Engineer: The target is a 2Fe-2S ferredoxin-type domain-containing protein from Mediophyceae.

Target sequence: MLTLAYFTHGSSSMFTGLSSAEATDPGAEAETVPIIYVDPLGKEHEVQAEIGKNLLDVAHDNDIELEGACGGELACATCHLVFEKEVYDTLPEKLDEEDDMLDLAFELTDTSRLGCQICVREDFAGIKVRIPDDGM

Starting minibinder: SYLMRRIIHLGMKVHAILPKKFRKPMVRVMKRYKRRGEKMPLIRRSQWLIRNGGLSRENIRKLRELIRMLRQ

Here is the predicted structure of the unmutated complex.
Amino acid sequence: MLTLAYFTHGSSSMFTGLSSAEATDPGAEAETVPIIYVDPLGKEHEVQAEIGKNLLDVAHDNDIELEGACGGELACATCHLVFEKEVYDTLPEKLDEEDDMLDLAFELTDTSRLGCQICVREDFAGIKVRIPDDGM
Amino acid sequence: SYLMRRIIHLGMKVHAILPKKFRKPMVRVMKRYKRRGEKMPLIRRSQWLIRNGGLSRENIRKLRELIRMLRQ
């Protein structure tokens, strides 16, 4: 006779995923890895780099002096970074536009890329990227 | 040379704000200057852009500075 009350208590399904507060959590932390920028004077700057961000944006977010005059539009070479060979060999192939801009860069090396074109990966943990001394 | 580095750096700033149709010709003359020291193609291209490019006042100012530096 009162067993129907237990079914209405089973309406706890009414408290379902509408309380998925994690979907609206502005404090959810982005996954990061440590990366070291070496400035033209040889000083090392370790930052926590958000996975998926490009290295120019990471530098700017962490107050690393890297110019990036075109803002990552592949219209300049002022975000030029030098990579360790082992890391360089794993990077995606350069676009023709990147090659064009690197041809204008000073202090170009065999392991040079534009930082705006390289996004942080989990396996970047602990890598060093060098900011070349272009004489400016 | 220091002057060449300054000229290339200013040229890249000009290039970054050029309409896309003018970018490749600008890159081409900048590469010739960097590789071969050829100033006149870069000067002539900059003068053409000032006259015909419909460019902003700021970009025209940068191009005039570029020409001035090349003539040093």

Analyst: All structures and binding outcomes here are computed, not measured.

Engineer: In the binder's first helix, His9 hydrogen-bonds to target Glu67. Would switching to H9N improve predicted binding?

Analyst: No, it's a setback, so His9 stays. Asn9 only grazes target Asp134 and Met136, and is probably too short to reach Glu67.

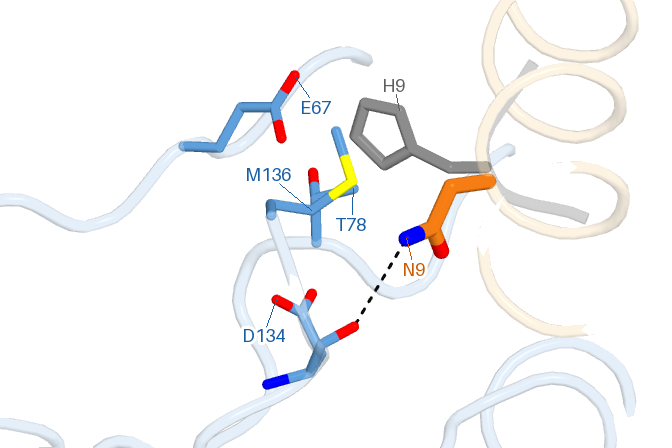
H9N near target Glu67, Asp134 and Met136, with the old side chain gray, the new one orange and target residues blue. The close-ups each come from a single predicted structure, whose polar contacts are dashed; some don't hold up in repeat predictions, and the text doesn't count them.

Engineer: Val27, in the binder's second helix, rests against target Met101. Would you keep V27L or drop it?

Analyst: Either way; predicted binding doesn't shift, and Val27 stays. Leucine also reaches target Asp100 and Leu104, and binder Met12 meets target Thr78, but binder Lys24 loses its salt bridge to Asp100. These may cancel out.

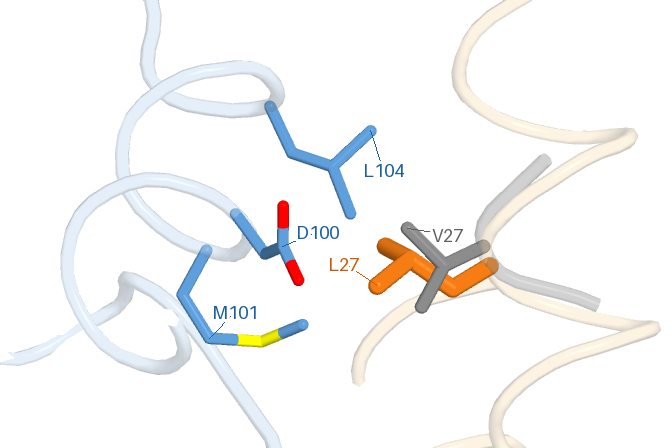
V27L with target Asp100, Met101 and Leu104.

Engineer: Binder Gly54 sits in a loop, with no lasting target contact. Is G54N predicted to be better, worse or a tie?

Analyst: A tie, so it isn't adopted. Asparagine makes no stable contact either, which likely explains it.

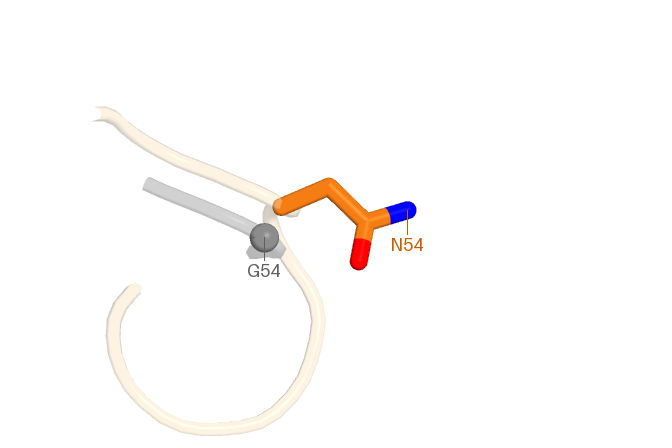
G54N, with no target residue close enough to draw.

Engineer: Back to binder His9 and its hydrogen bond with target Glu67. H9Y: keep or toss?

Analyst: Either. Modelled binding is essentially unaffected, and His9 remains. Tyrosine retains the bond and lies against target Glu67 and Thr78. Reaching Glu67 seems to matter more than which ring does it.

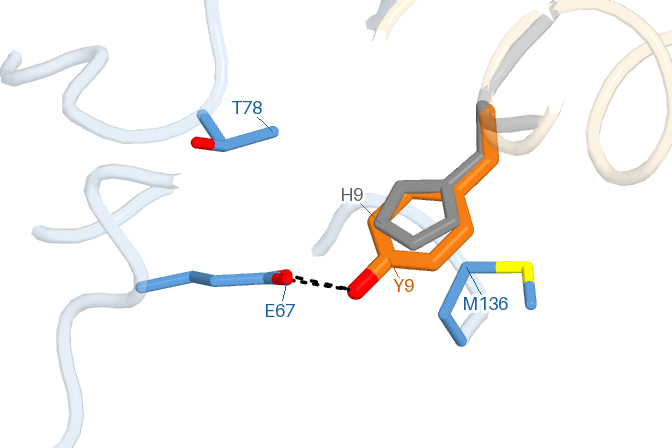
H9Y with target Glu67, Thr78 and Met136.

Engineer: Binder Lys34, in the second helix, hydrogen-bonds to the backbone of target Asp103 and Ala105 and leans on Leu104 and Phe106. With K34E, would the binder hold on more firmly?

Analyst: No, far less firmly in the prediction, so we discard it. No reliable bound arrangement emerges. Glutamate cannot donate hydrogen bonds to backbone carbonyls, and this acidic stretch probably repels it.

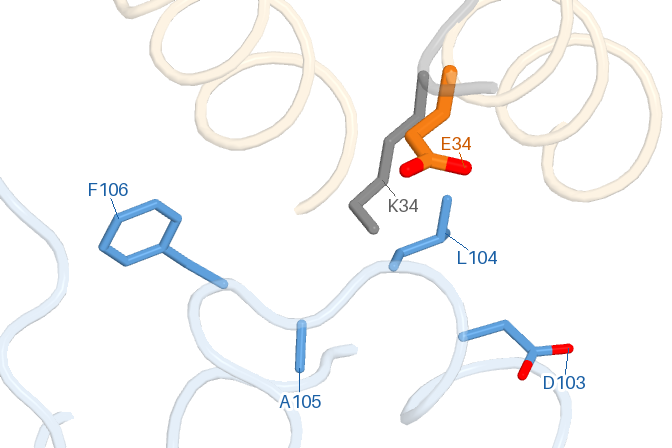
K34E with target Asp103, Leu104, Ala105 and Phe106.

Engineer: Binder Met12, in the first helix, touches target Cys76, Ala77 and Leu104. Is M12F predicted to strengthen or weaken binding?

Analyst: Strengthen it, and this mutant becomes the working design. Phenylalanine keeps those contacts and adds target Met101. Its broad, rigid ring plausibly fills this nonpolar patch more fully.

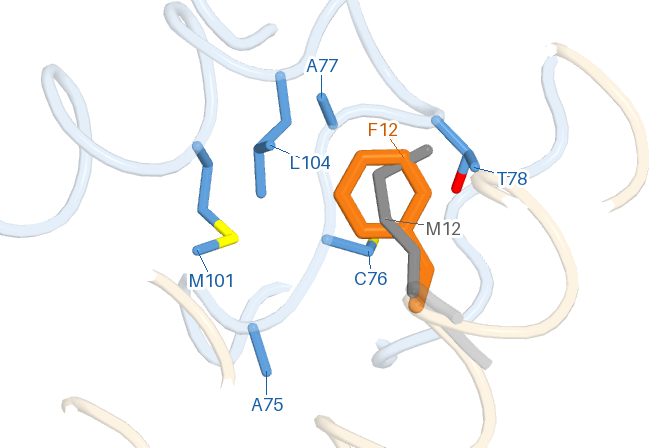
M12F with target Cys76, Ala77, Met101 and Leu104.

Engineer: Binder Met30, in the second helix, sits against target Leu104. Would M30N improve on the working design?

Analyst: No, it's a large predicted setback, and Met30 stays. The complex no longer takes a dependable shape. A short polar amide is likely a poor partner for leucine.

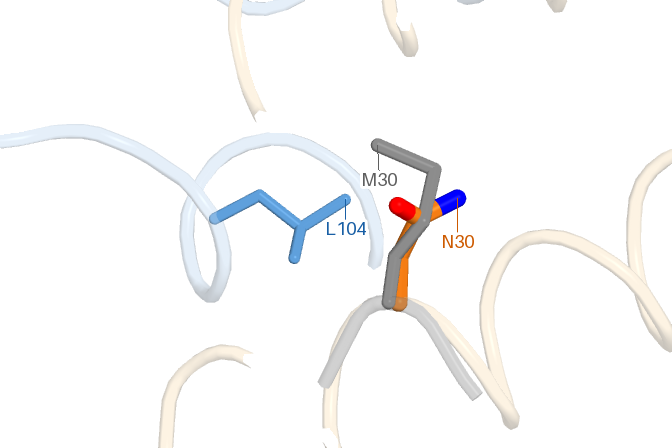
M30N with target Leu104.

Engineer: Binder Arg6, in the first helix, contacts target Met136. Keep R6K or drop it?

Analyst: Either way; computed binding holds level, so Arg6 remains. Lysine also touches Met136, suggesting that either long side chain suffices.

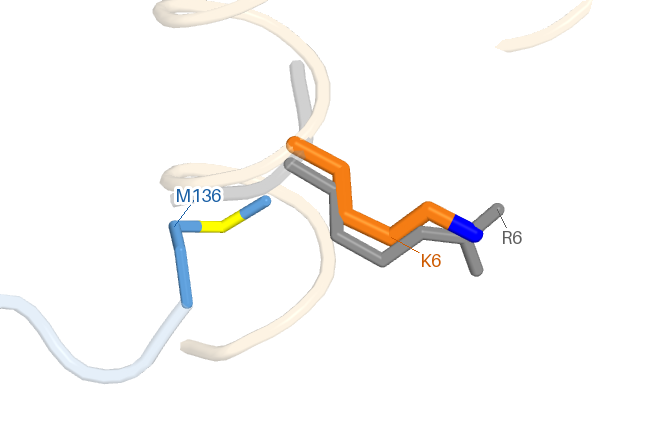
R6K with target Met136.

Engineer: In the working design, second-helix Arg35 forms a salt bridge with target Asp103. How would you tag R35N: better, worse or tie?

Analyst: A predicted tie, and we retain Arg35. Asparagine has no consistent target contact, so that bridge appears dispensable, perhaps because binder Lys31 also pairs with Asp103.

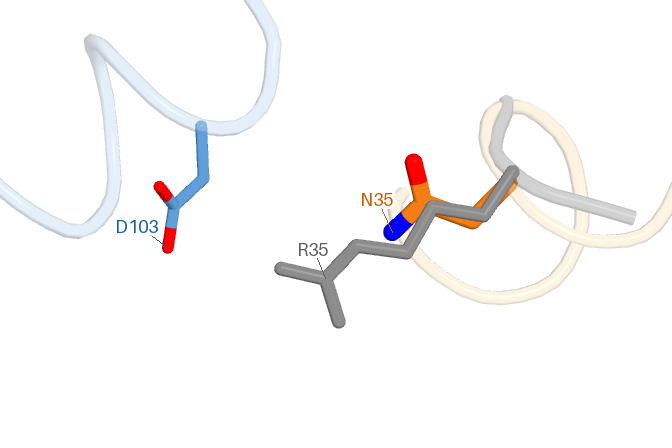
R35N with target Asp103.

Engineer: First-helix Lys13 starts out salt-bridged to target Glu67 but only brushes it in the working design. Keep or toss K13Y?

Analyst: Keep; predicted binding improves, and Tyr13 joins Phe12 in the working design. It hydrogen-bonds to Glu67 and lies against both that residue and target Ala69. The gain may come from engaging a loop that this lysine was scarcely touching.

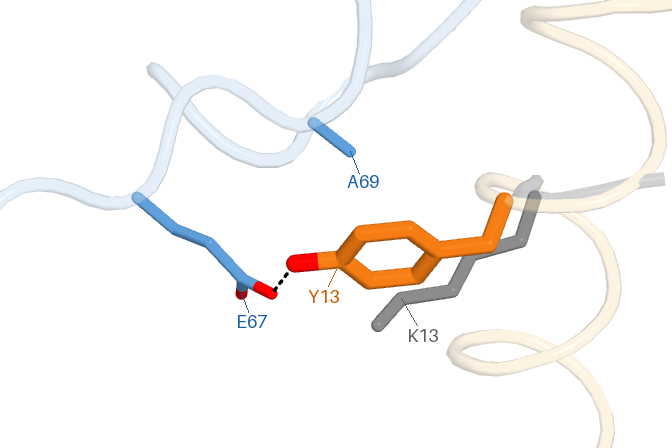
K13Y with target Glu67 and Ala69.

Engineer: Binder His15, in the first helix, hydrogen-bonds to the backbone of target Ala75 and touches Ala75 and Met101. Would H15L give a firmer hold?

Analyst: Yes, firmer in the model, so Leu15 is carried forward. It touches both residues without the hydrogen bond, while binder Arg35 loses its bridge to target Asp103. These nonpolar neighbours probably suit leucine better than a polar ring that is costly to bury.

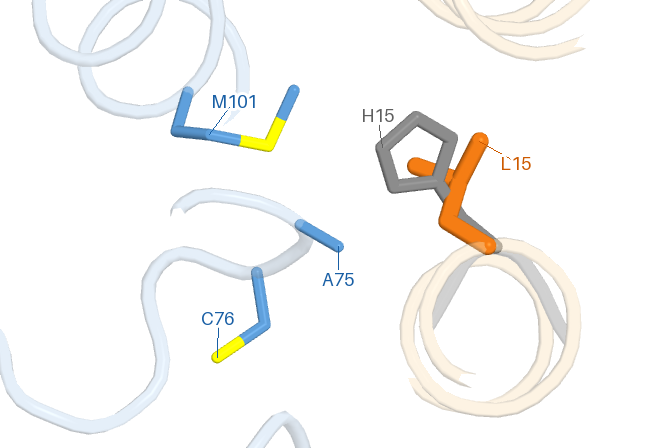
H15L with target Ala75, Cys76 and Met101.

Engineer: Binder Tyr13 bonds to target Glu67 and covers Ala69. Does the reversal, Y13K, strengthen or weaken binding now?

Analyst: Neither; predicted binding stays about the same, and Tyr13 remains. This time lysine forms a salt bridge with Glu67 and reaches Ala69. Tyrosine's earlier advantage may therefore depend on the surrounding sequence, which now includes Leu15.

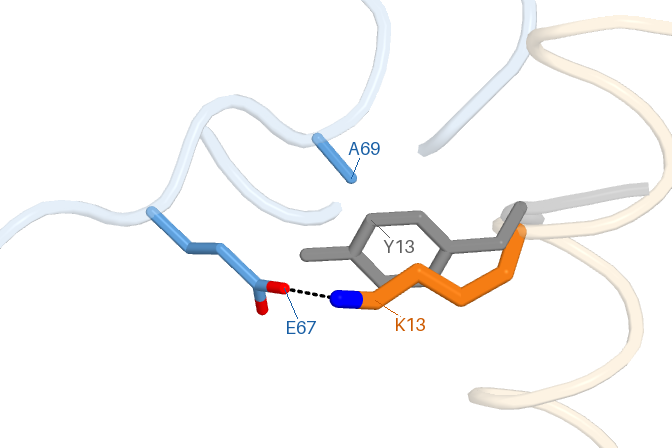
Y13K with target Glu67 and Ala69.

Engineer: Binder Ile8, in the first helix, nestles against target Leu104 and Phe106. Would swapping in I8Y be an improvement?

Analyst: No, a major setback in the prediction, so Ile8 stays. Tyrosine touches only Phe106. Binder Arg23 gains contact with target Ala75, but binder His9 no longer lies against Glu67, nor Lys34 against Phe106. The bulky ring probably shifts how the helices sit.

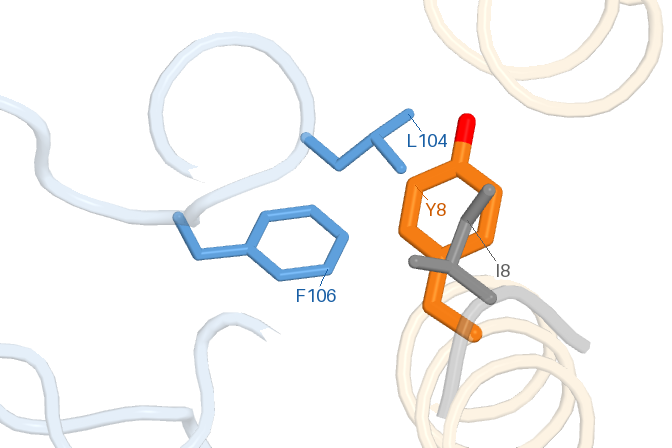
I8Y with target Leu104 and Phe106.

Engineer: Y13F removes the hydroxyl from binder Tyr13, which bonds to target Glu67 and touches Ala69. Keep it or drop it?

Analyst: Either way; expected binding barely moves, and we stay with tyrosine. Phenylalanine contacts only Ala69, and binder His9 loses touch with target Met136. The hydrogen bond seems optional, while Ala69 contact is common to all three residues in this background.

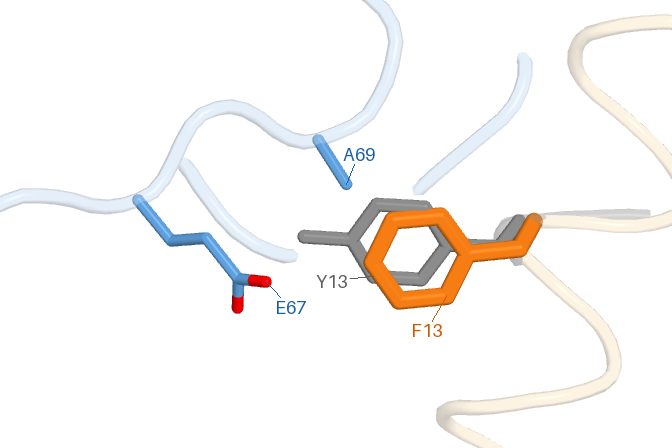
Y13F with target Glu67 and Ala69.

Engineer: Binder Lys31, in the second helix, forms salt bridges with target Asp100 and Asp103 and lies along them and Leu104. Is K31H better, worse or a tie?

Analyst: Predicted worse, so Lys31 stays. Histidine bonds to the Asp100 backbone and touches Asp103 and Leu104, but both bridges vanish, as does binder Lys24's to Asp100. Binder Arg23 picks up target Ala75. A shorter, mostly neutral side chain likely serves these acids poorly.

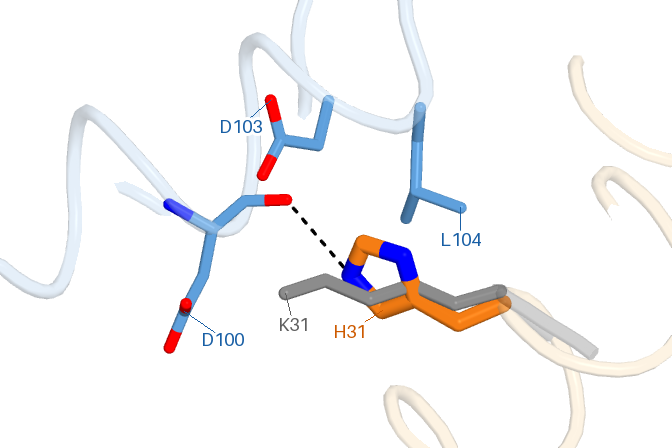
K31H with target Asp100, Asp103 and Leu104.

Engineer: Binder Lys34 still bonds to the backbone of target Asp103 and Ala105 and rests on Leu104 and Phe106. K34V: keep or toss?

Analyst: Toss; modelled binding worsens. Valine just skims Asp103 and Leu104, apparently lacking both the reach and the hydrogen-bond donor.

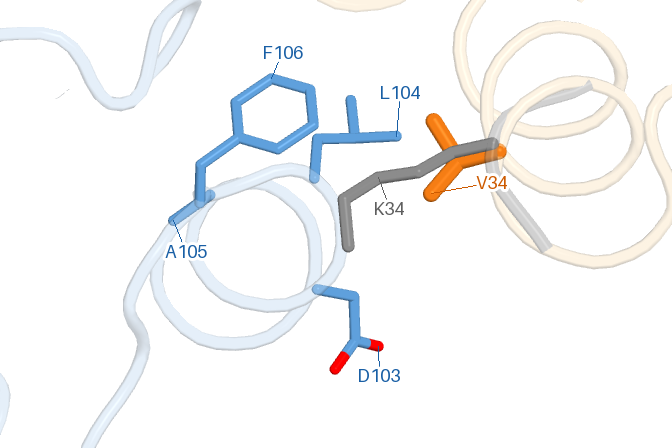
K34V with target Asp103, Leu104, Ala105 and Phe106.

Engineer: Binder Phe12 now covers target Cys76, Ala77, Thr78 and Leu104. Would F12L hold the target more firmly?

Analyst: No, much less firmly by prediction, so Phe12 stays. Leucine keeps the other contacts but loses Cys76, and binder Leu15 loses target Ala75. Methionine and phenylalanine both reach Cys76, so reach seems to matter alongside hydrophobicity.

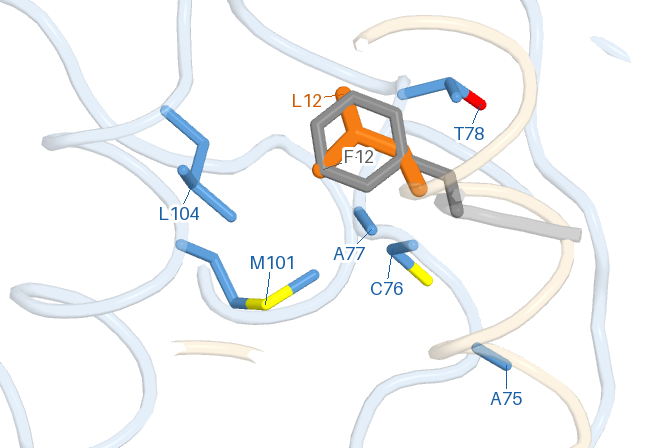
F12L with target Ala75, Cys76, Ala77, Thr78 and Leu104.

Engineer: Would K34M strengthen or weaken binding, given binder Lys34's backbone bonds and its contact with target Leu104 and Phe106?

Analyst: It's predicted to weaken it, and Lys34 remains. Methionine preserves the Leu104 and Phe106 contacts, and binder Arg35 regains its bridge to target Asp103, but the backbone bonds are gone. That points to lysine's charged tip as important.

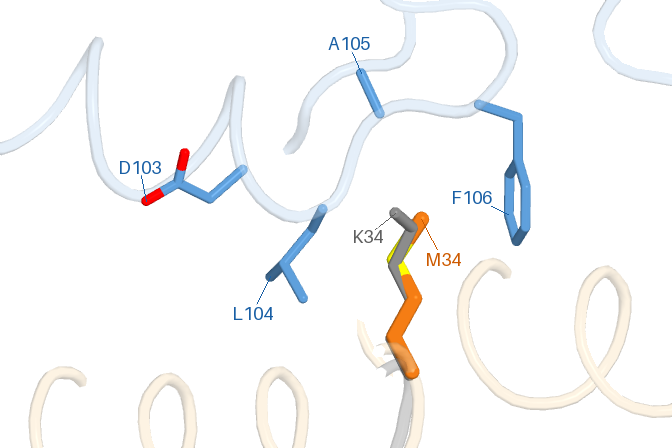
K34M with target Asp103, Leu104, Ala105 and Phe106.

Engineer: Binder Met30 touches target Leu104. Would M30W improve the working design?

Analyst: No, it's a severe predicted setback, and Met30 stays. Tryptophan still touches Leu104, so the contacts don't explain the loss. Its bulk may fit poorly where flexible methionine can adapt.

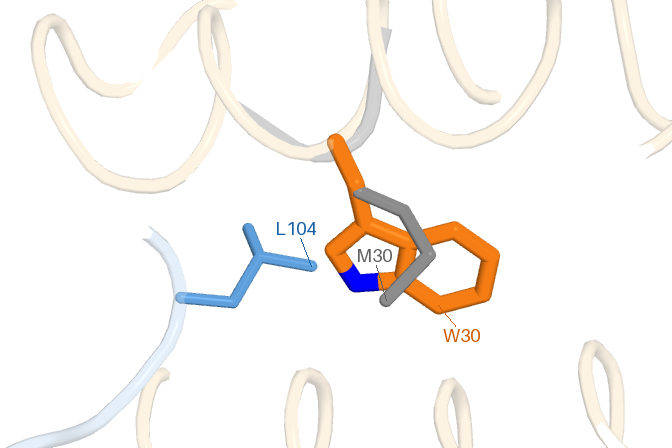
M30W with target Leu104.

Engineer: Which design comes out best overall?

Analyst: The one carrying M12F, K13Y and H15L, predicted to bind far better than the start, with a confidently modelled interface.

Final sequence: SYLMRRIIHLGFYVLAILPKKFRKPMVRVMKRYKRRGEKMPLIRRSQWLIRNGGLSRENIRKLRELIRMLRQ

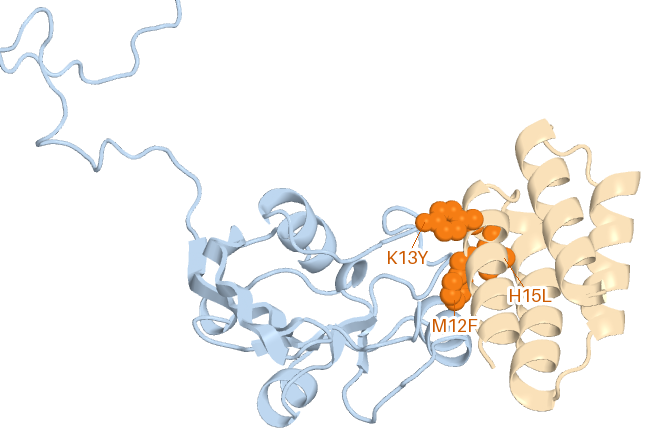
The final complex, with the target pale blue, the binder pale orange and side chains that differ from the start as orange spheres.

Engineer: What does this target want from a binder?

Analyst: The predictions favor well-fitted nonpolar side chains over target Ala75 to Thr78, Met101, Leu104 and Phe106. On the binder, that means phenylalanine at 12, leucine at 15, isoleucine at 8 and methionine at 30. They also favor lysine at 31 for target Asp100 and Asp103, lysine at 34 for the nearby backbone, and a hydrogen-bonding side chain at 9 that reaches Glu67.

Binder position 13 accepts tyrosine, phenylalanine or lysine once Leu15 is present, and the changes tried at 6, 27, 35 and 54 make little predicted difference. The models argue against bulky aromatics at 8 or 30, asparagine at 9 or 30, leucine at 12, and giving up the lysine at 31 or 34, especially for an acid at 34.